The target is limonene-1,2-epoxide hydrolase from Mycolicibacterium vulneris, and the binder was an antibody Fv.

Target sequence: MSVEQTVLAMWKAVSERDWDTAHTFYAEDCVFIDVPVGSANAARGPDDIVRKLRISLDPLAAYVNHPGLILTNGSVAIFEHSETWTWLPGQSTVMHFVSVHKVLDGKITFWKDYWDMGG

Starting Fv: VH: EVKLQQSGAELARPGTSVKLSCKASGYTFTVLPMQWIKQRPGQGLEWIGAVNPKNGETRFSQKFKGKATLTADKSSSTAYMQLSSLSSEDSAVYFCARGEYQKFMFFIGPMDYWGQGTSVTVSA VL: DIVMTQSQKFMSTSIGDRVSITCKASQNVGKYLAWYQQKPGQSPKLLIYSASVRETGVPDRFIGSESGTDFTLTISNMQSEDLADYFCQQYIQLPLAFGAGTKLELK

The predicted pose of the binder on its target:
Amino acid sequence: MSVEQTVLAMWKAVSERDWDTAHTFYAEDCVFIDVPVGSANAARGPDDIVRKLRISLDPLAAYVNHPGLILTNGSVAIFEHSETWTWLPGQSTVMHFVSVHKVLDGKITFWKDYWDMGG
Amino acid sequence: EVKLQQSGAELARPGTSVKLSCKASGYTFTVLPMQWIKQRPGQGLEWIGAVNPKNGETRFSQKFKGKATLTADKSSSTAYMQLSSLSSEDSAVYFCARGEYQKFMFFIGPMDYWGQGTSVTVSA
Amino acid sequence: DIVMTQSQKFMSTSIGDRVSITCKASQNVGKYLAWYQQKPGQSPKLLIYSASVRETGVPDRFIGSESGTDFTLTISNMQSEDLADYFCQQYIQLPLAFGAGTKLELK
Repeated sequence: MSVEQTVLAMWKAVSERDWDTAHTFYAEDCVFIDVPVGSANAARGPDDIVRKLRISLDPLAAYVNHPGLILTNGSVAIFEHSETWTWLPGQSTVMHFVSVHKVLDGKITFWKDYWDMGG
Repeated sequence: EVKLQQSGAELARPGTSVKLSCKASGYTFTVLPMQWIKQRPGQGLEWIGAVNPKNGETRFSQKFKGKATLTADKSSSTAYMQLSSLSSEDSAVYFCARGEYQKFMFFIGPMDYWGQGTSVTVSA
Repeated sequence: DIVMTQSQKFMSTSIGDRVSITCKASQNVGKYLAWYQQKPGQSPKLLIYSASVRETGVPDRFIGSESGTDFTLTISNMQSEDLADYFCQQYIQLPLAFGAGTKLELK
């Protein structure tokens, strides 16, 4: 599976909130960093990453990922996308971000999100 | 392992103040909110407020504005709550708890680790 | 402010029973609901977040569910170590709010 195919498949699982499938994509030493908080609150490994995702995403009434540009070079992917988060019926927020991933042997080993926090 | 170690029991006179501490270890203190909760004997849990340890920003339940002051010392990884103008209604166990992070909603989330609680008794 | 109501302060149960503890929100909180367990002399322990997702290390006999503003914590096959106070907590908005608690006791 290519680097692009791996990243897109992982994001499909996350978009569907299919945590069992999403869990399979993360290497045991995978690091997930959310830029506004930085590396100090990094999640490490599949269990920790899935828990962090579930805390934010599971309670949403609706969650839609809007894929944009994806570029790959070697083991690295840069993926521009947005998400529509529906907190309660009629209450939605659209968030734009870029994800940087590294992929080795069909597993994601690095994940860093750069969010547009607006102003 | 995440641990929140709270200061010891307080016996105080009415009209005075007490300052409670909560020392965090096992995670980076500045990246998650510290929540404070009151529990009177035989009663439920009451949210007091929270502090952002990185920048000192706070949020309070309206009932506790003017009663509680929340601060954090990054260098010691310790959060503090000062209770002022103590009365018998302030006699309770007070917990600190680590909040989980929600994007755009730093102070809102479940509380995954709790301190052991500090008993405050206000004598008549 | 959102009020969380646990109408039963006490519930009598037996080892092996299925028990359901209820919690009602005064307005829509979505799935932004947590359940906590507190044993005598101890601090609360997070059991359930997002209405139905078990925290790490929580036995699968603890089941969170929701219908509208009604939330239920079900314990299937009740064990002696499950005798405790149980609190719900909304986290859709500030101020955060807890229910008054439900204490499980043996018959």

Binder residues are marked VH or VL and numbered sequentially along each chain, not by an antibody scheme; unmarked residues are the target's. The site combined a helical stretch bearing Arg51, Lys52, Arg54 and Ile55 with strands carrying the acidic Asp34 and Asp113 and the hydrophobic Trp85, Trp87 and Met95. Loop residues such as Asn41, Pro59 and Trp115 completed it. All structures and outcomes here were computed, with no assay behind them.

## Variant 1: VL Tyr32Trp

In the starting design, which was the first baseline, VL Tyr32 of CDR-L1 packed against Pro59 and Trp87. Replacing it with tryptophan was predicted to be harmless but no help, and the tyrosine stayed.

The indole kept those contacts, reached Leu60 and hydrogen-bonded to the Trp87 backbone. Elsewhere, VH Val31 left Ala40 and VH Gln102 lost its hydrogen bond to the Ile55 backbone, which may have cancelled any local benefit.

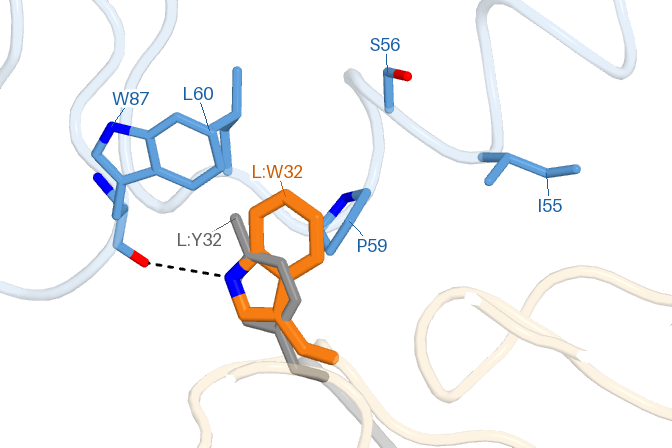
VL Tyr32Trp near Pro59, Leu60 and Trp87, with the old side chain gray, the new one orange and target residues blue. Dashes in these pictures mark polar contacts in a single prediction; the discussion ignores those that don't recur across predictions.

## Variant 2: VH Glu100Lys and Tyr101Asn

These substitutions were neighbors in CDR-H3. VH Glu100 formed a salt bridge with Arg51 and lay against Ile55, while VH Tyr101 only grazed Val37, Ile55 and Ser56. Together they produced a large predicted loss and were discarded.

The variant could not be placed reliably on the target, so there were no new contacts to read. A lysine facing Arg51 would plausibly turn attraction into repulsion, but the removal of the aromatic ring may have mattered too.

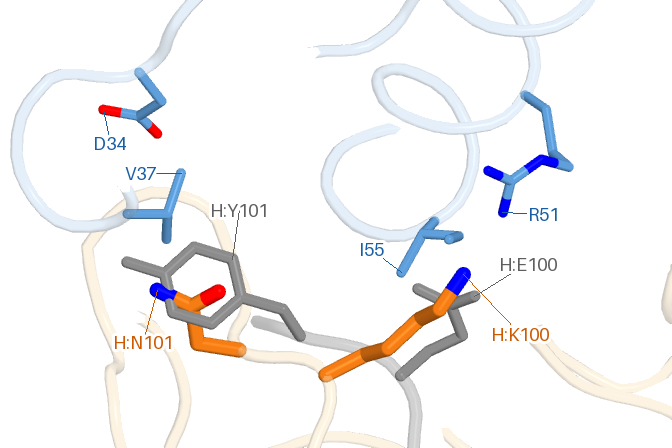
VH Glu100Lys and Tyr101Asn, shown with Asp34, Val37, Arg51 and Ile55.

## Variant 3: VH Phe107Tyr and Asp112Ile

Also in CDR-H3, VH Phe107 had no consistent contact with the target, whereas VH Asp112 was salt-bridged to Arg51. The pair of substitutions was predicted to improve binding, and this became the baseline.

VH Tyr107 likewise found no steady partner, and VH Ile112 merely brushed Arg51 and Ile55. Around them, VH Glu100 now packed against Lys52, VH Lys103 gained a salt bridge to Asp113, and VH Arg98 no longer sat close to the like-charged Arg51. VH Val31 moved off Ala40 and Asn41. The loop may have settled into a position worth more than the lost salt bridge, though this variant could not separate the two substitutions.

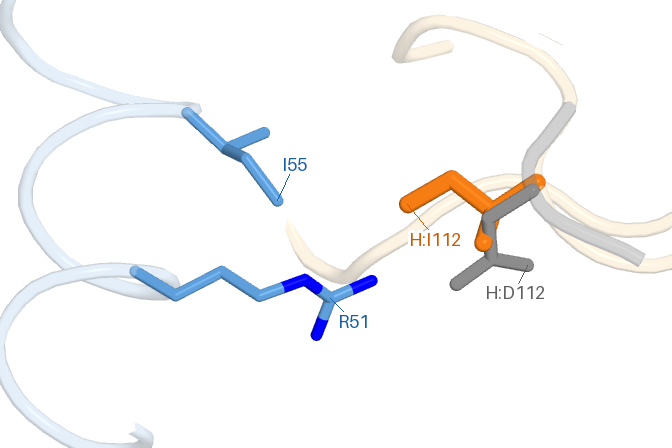
VH Asp112Ile beside Arg51 and Ile55.

## Variant 4: VH Tyr107Phe

This substitution took the hydroxyl off VH Tyr107, which had no lasting target contact, while leaving VH Ile112 in place. Predicted affinity was essentially unchanged, so the baseline kept tyrosine.

The restored phenylalanine did not engage the target either. Since either ring served, the previous gain most likely came from VH Asp112Ile.

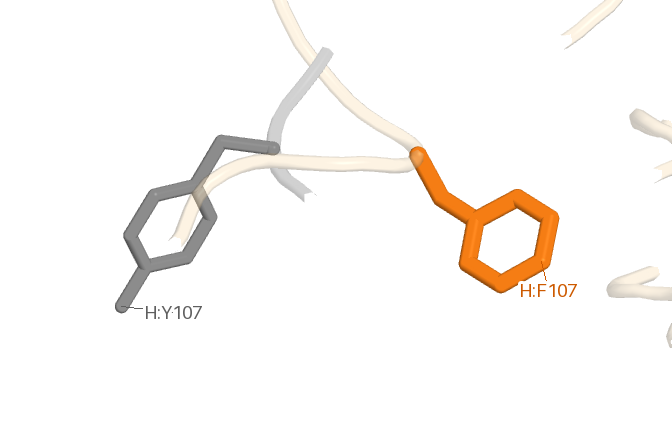
VH Tyr107Phe, with the old binder overlaid on the new pose and no target residue near enough to draw.

## Variant 5: VL Val29Ile

VL Val29 in CDR-L1 made only glancing contact with Leu88. With isoleucine there, the design ranked about level with the baseline, and the change was not kept.

The contact remained marginal, suggesting that an extra methylene had little to pack against on the target.

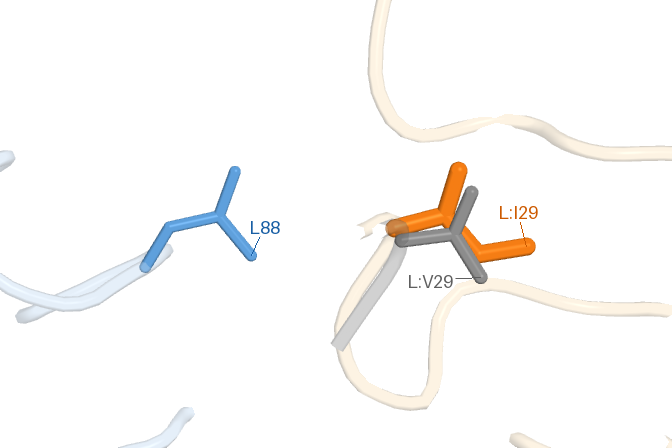
VL Val29Ile next to Leu88.

## Variant 6: VL Tyr32Met

Here methionine replaced the VL Tyr32 ring lying against Pro59 and Trp87. The substitution was predicted to impair binding and was dropped.

Methionine still reached both residues, and VL Asn28 picked up Leu88. A flexible chain probably matched the proline and indole surfaces less well than a flat ring did.

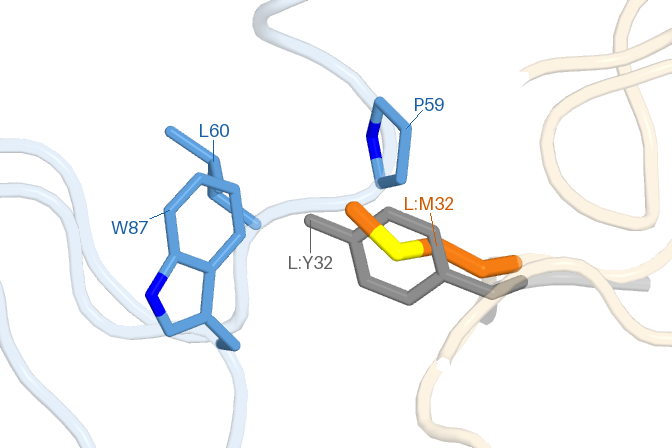
VL Tyr32Met, shown with Pro59, Leu60 and Trp87.

## Variant 7: VL Ile92Arg

In CDR-L3, VL Ile92 packed against Leu88. Predicted affinity decreased when it became arginine, so isoleucine was retained.

The arginine only skimmed Trp87, Leu88 and Gln91. It seems to have given up a hydrophobic contact without finding a partner for its charge.

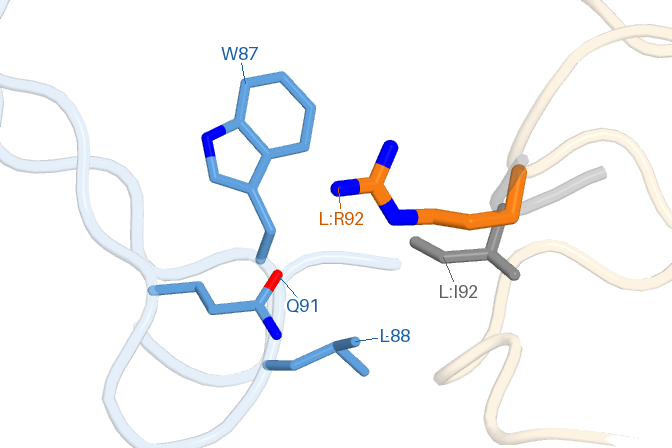
VL Ile92Arg near Trp87, Leu88 and Gln91.

## Variant 8: VL Tyr32Leu

Leucine was next to take the place of VL Tyr32 against Pro59 and Trp87. This variant ranked worse, leaving the baseline as it was.

Like methionine, leucine kept both partners, so the contacts alone did not explain the result. Given that tryptophan had been tolerated, the position appeared to need an aromatic face as well as hydrophobicity.

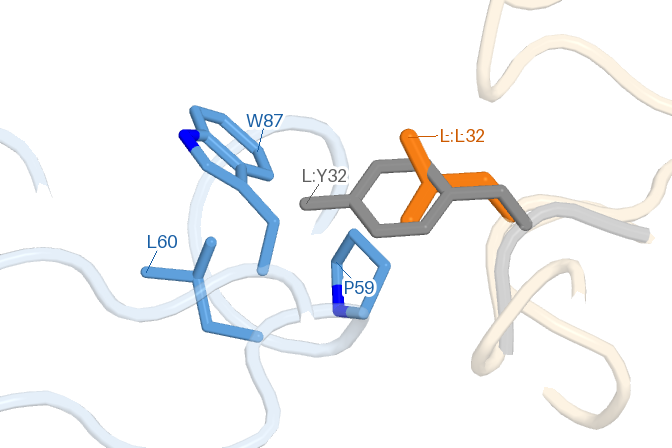
VL Tyr32Leu alongside Pro59, Leu60 and Trp87.

## Variant 9: VL Tyr32Thr

Threonine put a small, polar side chain where VL Tyr32 had spanned Pro59 and Trp87. It was predicted to be harmful and was not carried forward.

It touched Pro59 but no longer Trp87. Presumably it was too short to bridge them, and it too lacked a ring.

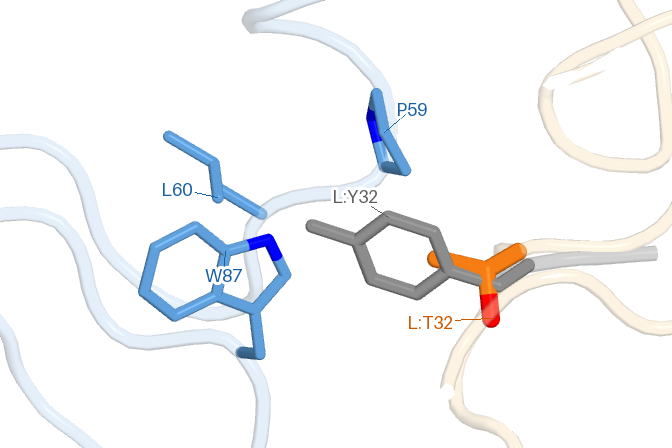
VL Tyr32Thr, drawn with Pro59, Leu60 and Trp87.

## Variant 10: VH Val31Pro

In the current baseline, VH Val31 of CDR-H1 rested against Val37. Substituting proline gave a predicted gain and a new baseline.

Proline preserved the Val37 contact, and VH Gln102 now packed against Ser56. Because proline restricts the backbone while remaining nonpolar, it may have steadied the loop in a conformation suited to the site.

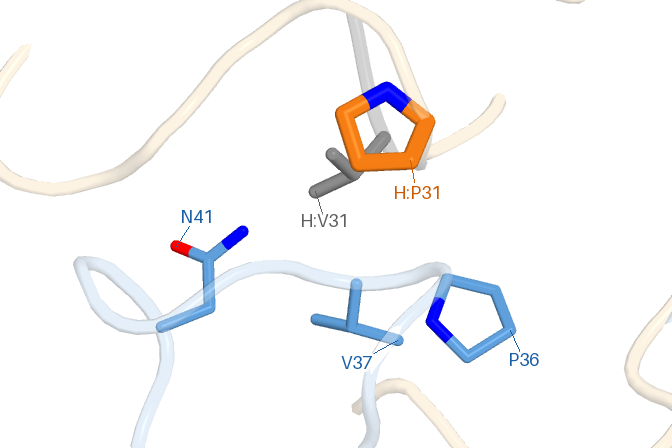
VH Val31Pro near Pro36, Val37 and Asn41.

## Variant 11: VL Ser50Pro

VL Ser50 in CDR-L2 lay against Asp58 and Pro59. Proline at this position ranked worse than the baseline and was set aside.

It retained only Pro59. VL Val53 also left Asp58, VH Glu100 stopped packing against Lys52, and VH Gln102 lost Ser56, although VH Phe106 gained Val37. The rigid residue may have shifted how the Fv sat along the helix.

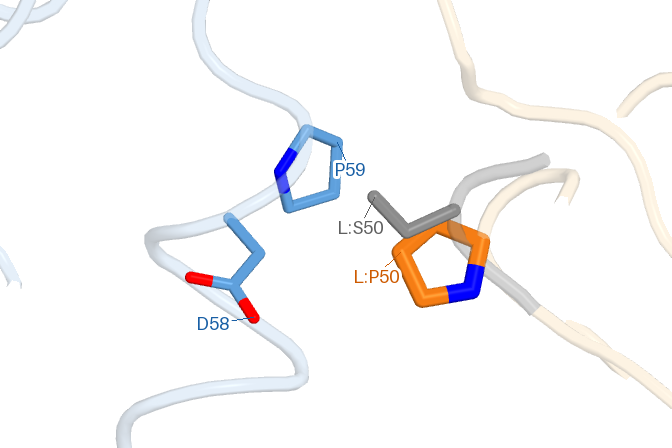
VL Ser50Pro beside Asp58 and Pro59.

## Variant 12: VH Thr28Asp

VH Thr28 in CDR-H1 hydrogen-bonded to Asn41 through its backbone. Predicted affinity increased with aspartate, which joined the baseline.

The backbone bond persisted and no new contact appeared, so the contacts left the gain unexplained. An effect on loop conformation or longer-range electrostatics was possible.

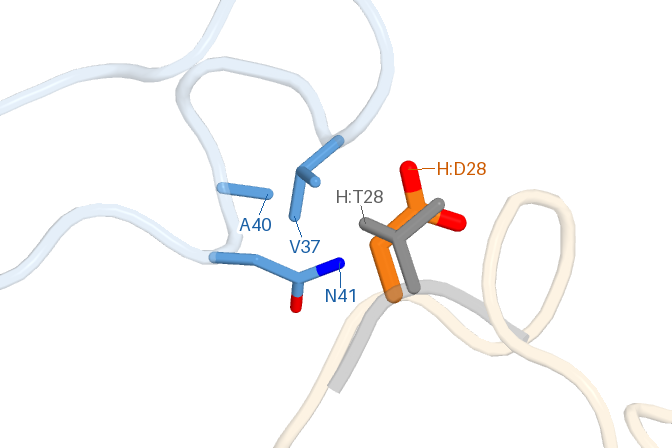
VH Thr28Asp, shown with Val37, Ala40 and Asn41.

## Variant 13: VH Tyr27Gly

The adjacent VH Tyr27 had only a faint contact with Asn41. Removing its side chain was predicted to impair binding, and the tyrosine remained.

Glycine made the same faint contact, so the cause was not visible at the interface. An aromatic residue here commonly supports CDR-H1 from within, and glycine may have loosened the loop.

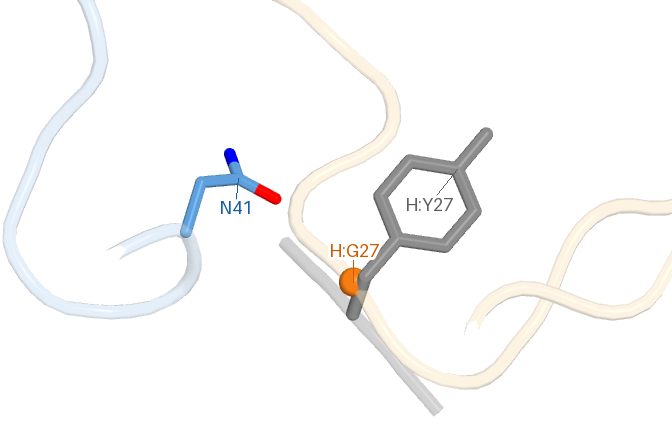
VH Tyr27Gly next to Asn41.

## Variant 14: VH Glu100Arg

By now VH Glu100 formed salt bridges with Arg51 and Lys52 and packed against Lys52 and Ile55. Changing it to arginine brought a predicted loss, and the baseline stood.

Arginine kept only Ile55. VH Gln102 bonded to the Ile55 backbone and VH Lys103 packed against Asp34, but the contacts of VH Asp28 with Asn41, VH Pro110 with Ile55 and VL Ser50 with Asp58 disappeared. As in the lysine-containing variant, a positive charge was probably a poor match for this basic patch.

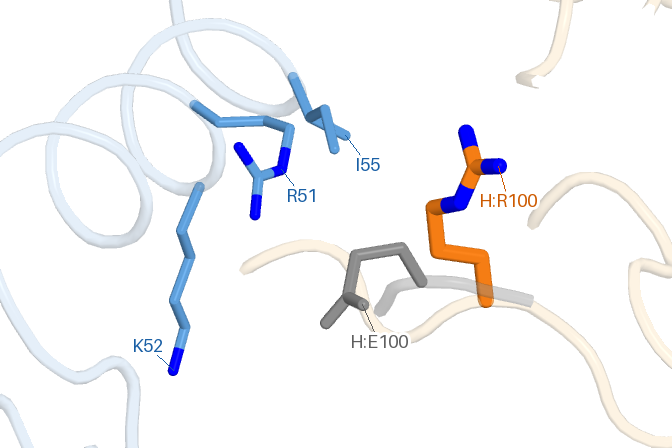
VH Glu100Arg, shown with Arg51, Lys52 and Ile55.

## The final design and the site's preferences

The best design was variant 12, carrying VH Thr28Asp, Val31Pro, Phe107Tyr and Asp112Ile with VL unchanged. It ranked far better than the start, with a confidently predicted interface.

Final Fv: VH: EVKLQQSGAELARPGTSVKLSCKASGYDFTPLPMQWIKQRPGQGLEWIGAVNPKNGETRFSQKFKGKATLTADKSSSTAYMQLSSLSSEDSAVYFCARGEYQKFMFYIGPMIYWGQGTSVTVSA VL: DIVMTQSQKFMSTSIGDRVSITCKASQNVGKYLAWYQQKPGQSPKLLIYSASVRETGVPDRFIGSESGTDFTLTISNMQSEDLADYFCQQYIQLPLAFGAGTKLELK

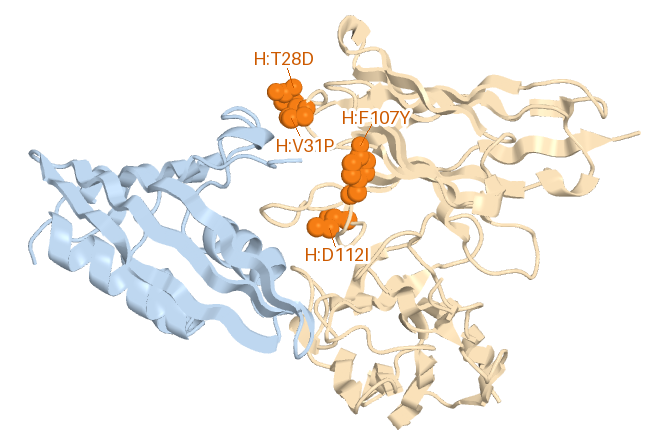
The final complex, with the target pale blue, the binder pale orange and side chains that differ from the start as orange spheres.

CDR-H3 carried much of the modelled interface. VH Lys103 paired with Asp34 and Asp113, VH Tyr101 hydrogen-bonded to Asp34, and VH Phe104, Met105 and Phe106 covered the hydrophobic surface that includes Trp85, Trp87 and Trp115. VL Tyr49 lay against Arg54 and Ile55, and VL Glu55 paired with Arg51. None of these was varied alone, so their importance is inferred from the structure.

Among the tested positions, the predictions favor an acid at VH 100 facing Arg51 and Lys52, an aromatic ring at VL 32 against Pro59 and Trp87, and a hydrophobic side chain at VL 92 beside Leu88. They also favor aspartate at VH 28, proline at VH 31 and isoleucine at VH 112, even at the cost of a salt bridge, while VH 107 and VL 29 tolerated conservative changes. They argue against a positive charge at VH 100, arginine at VL 92, a nonaromatic residue at VL 32, proline at VL 50 and glycine at VH 27.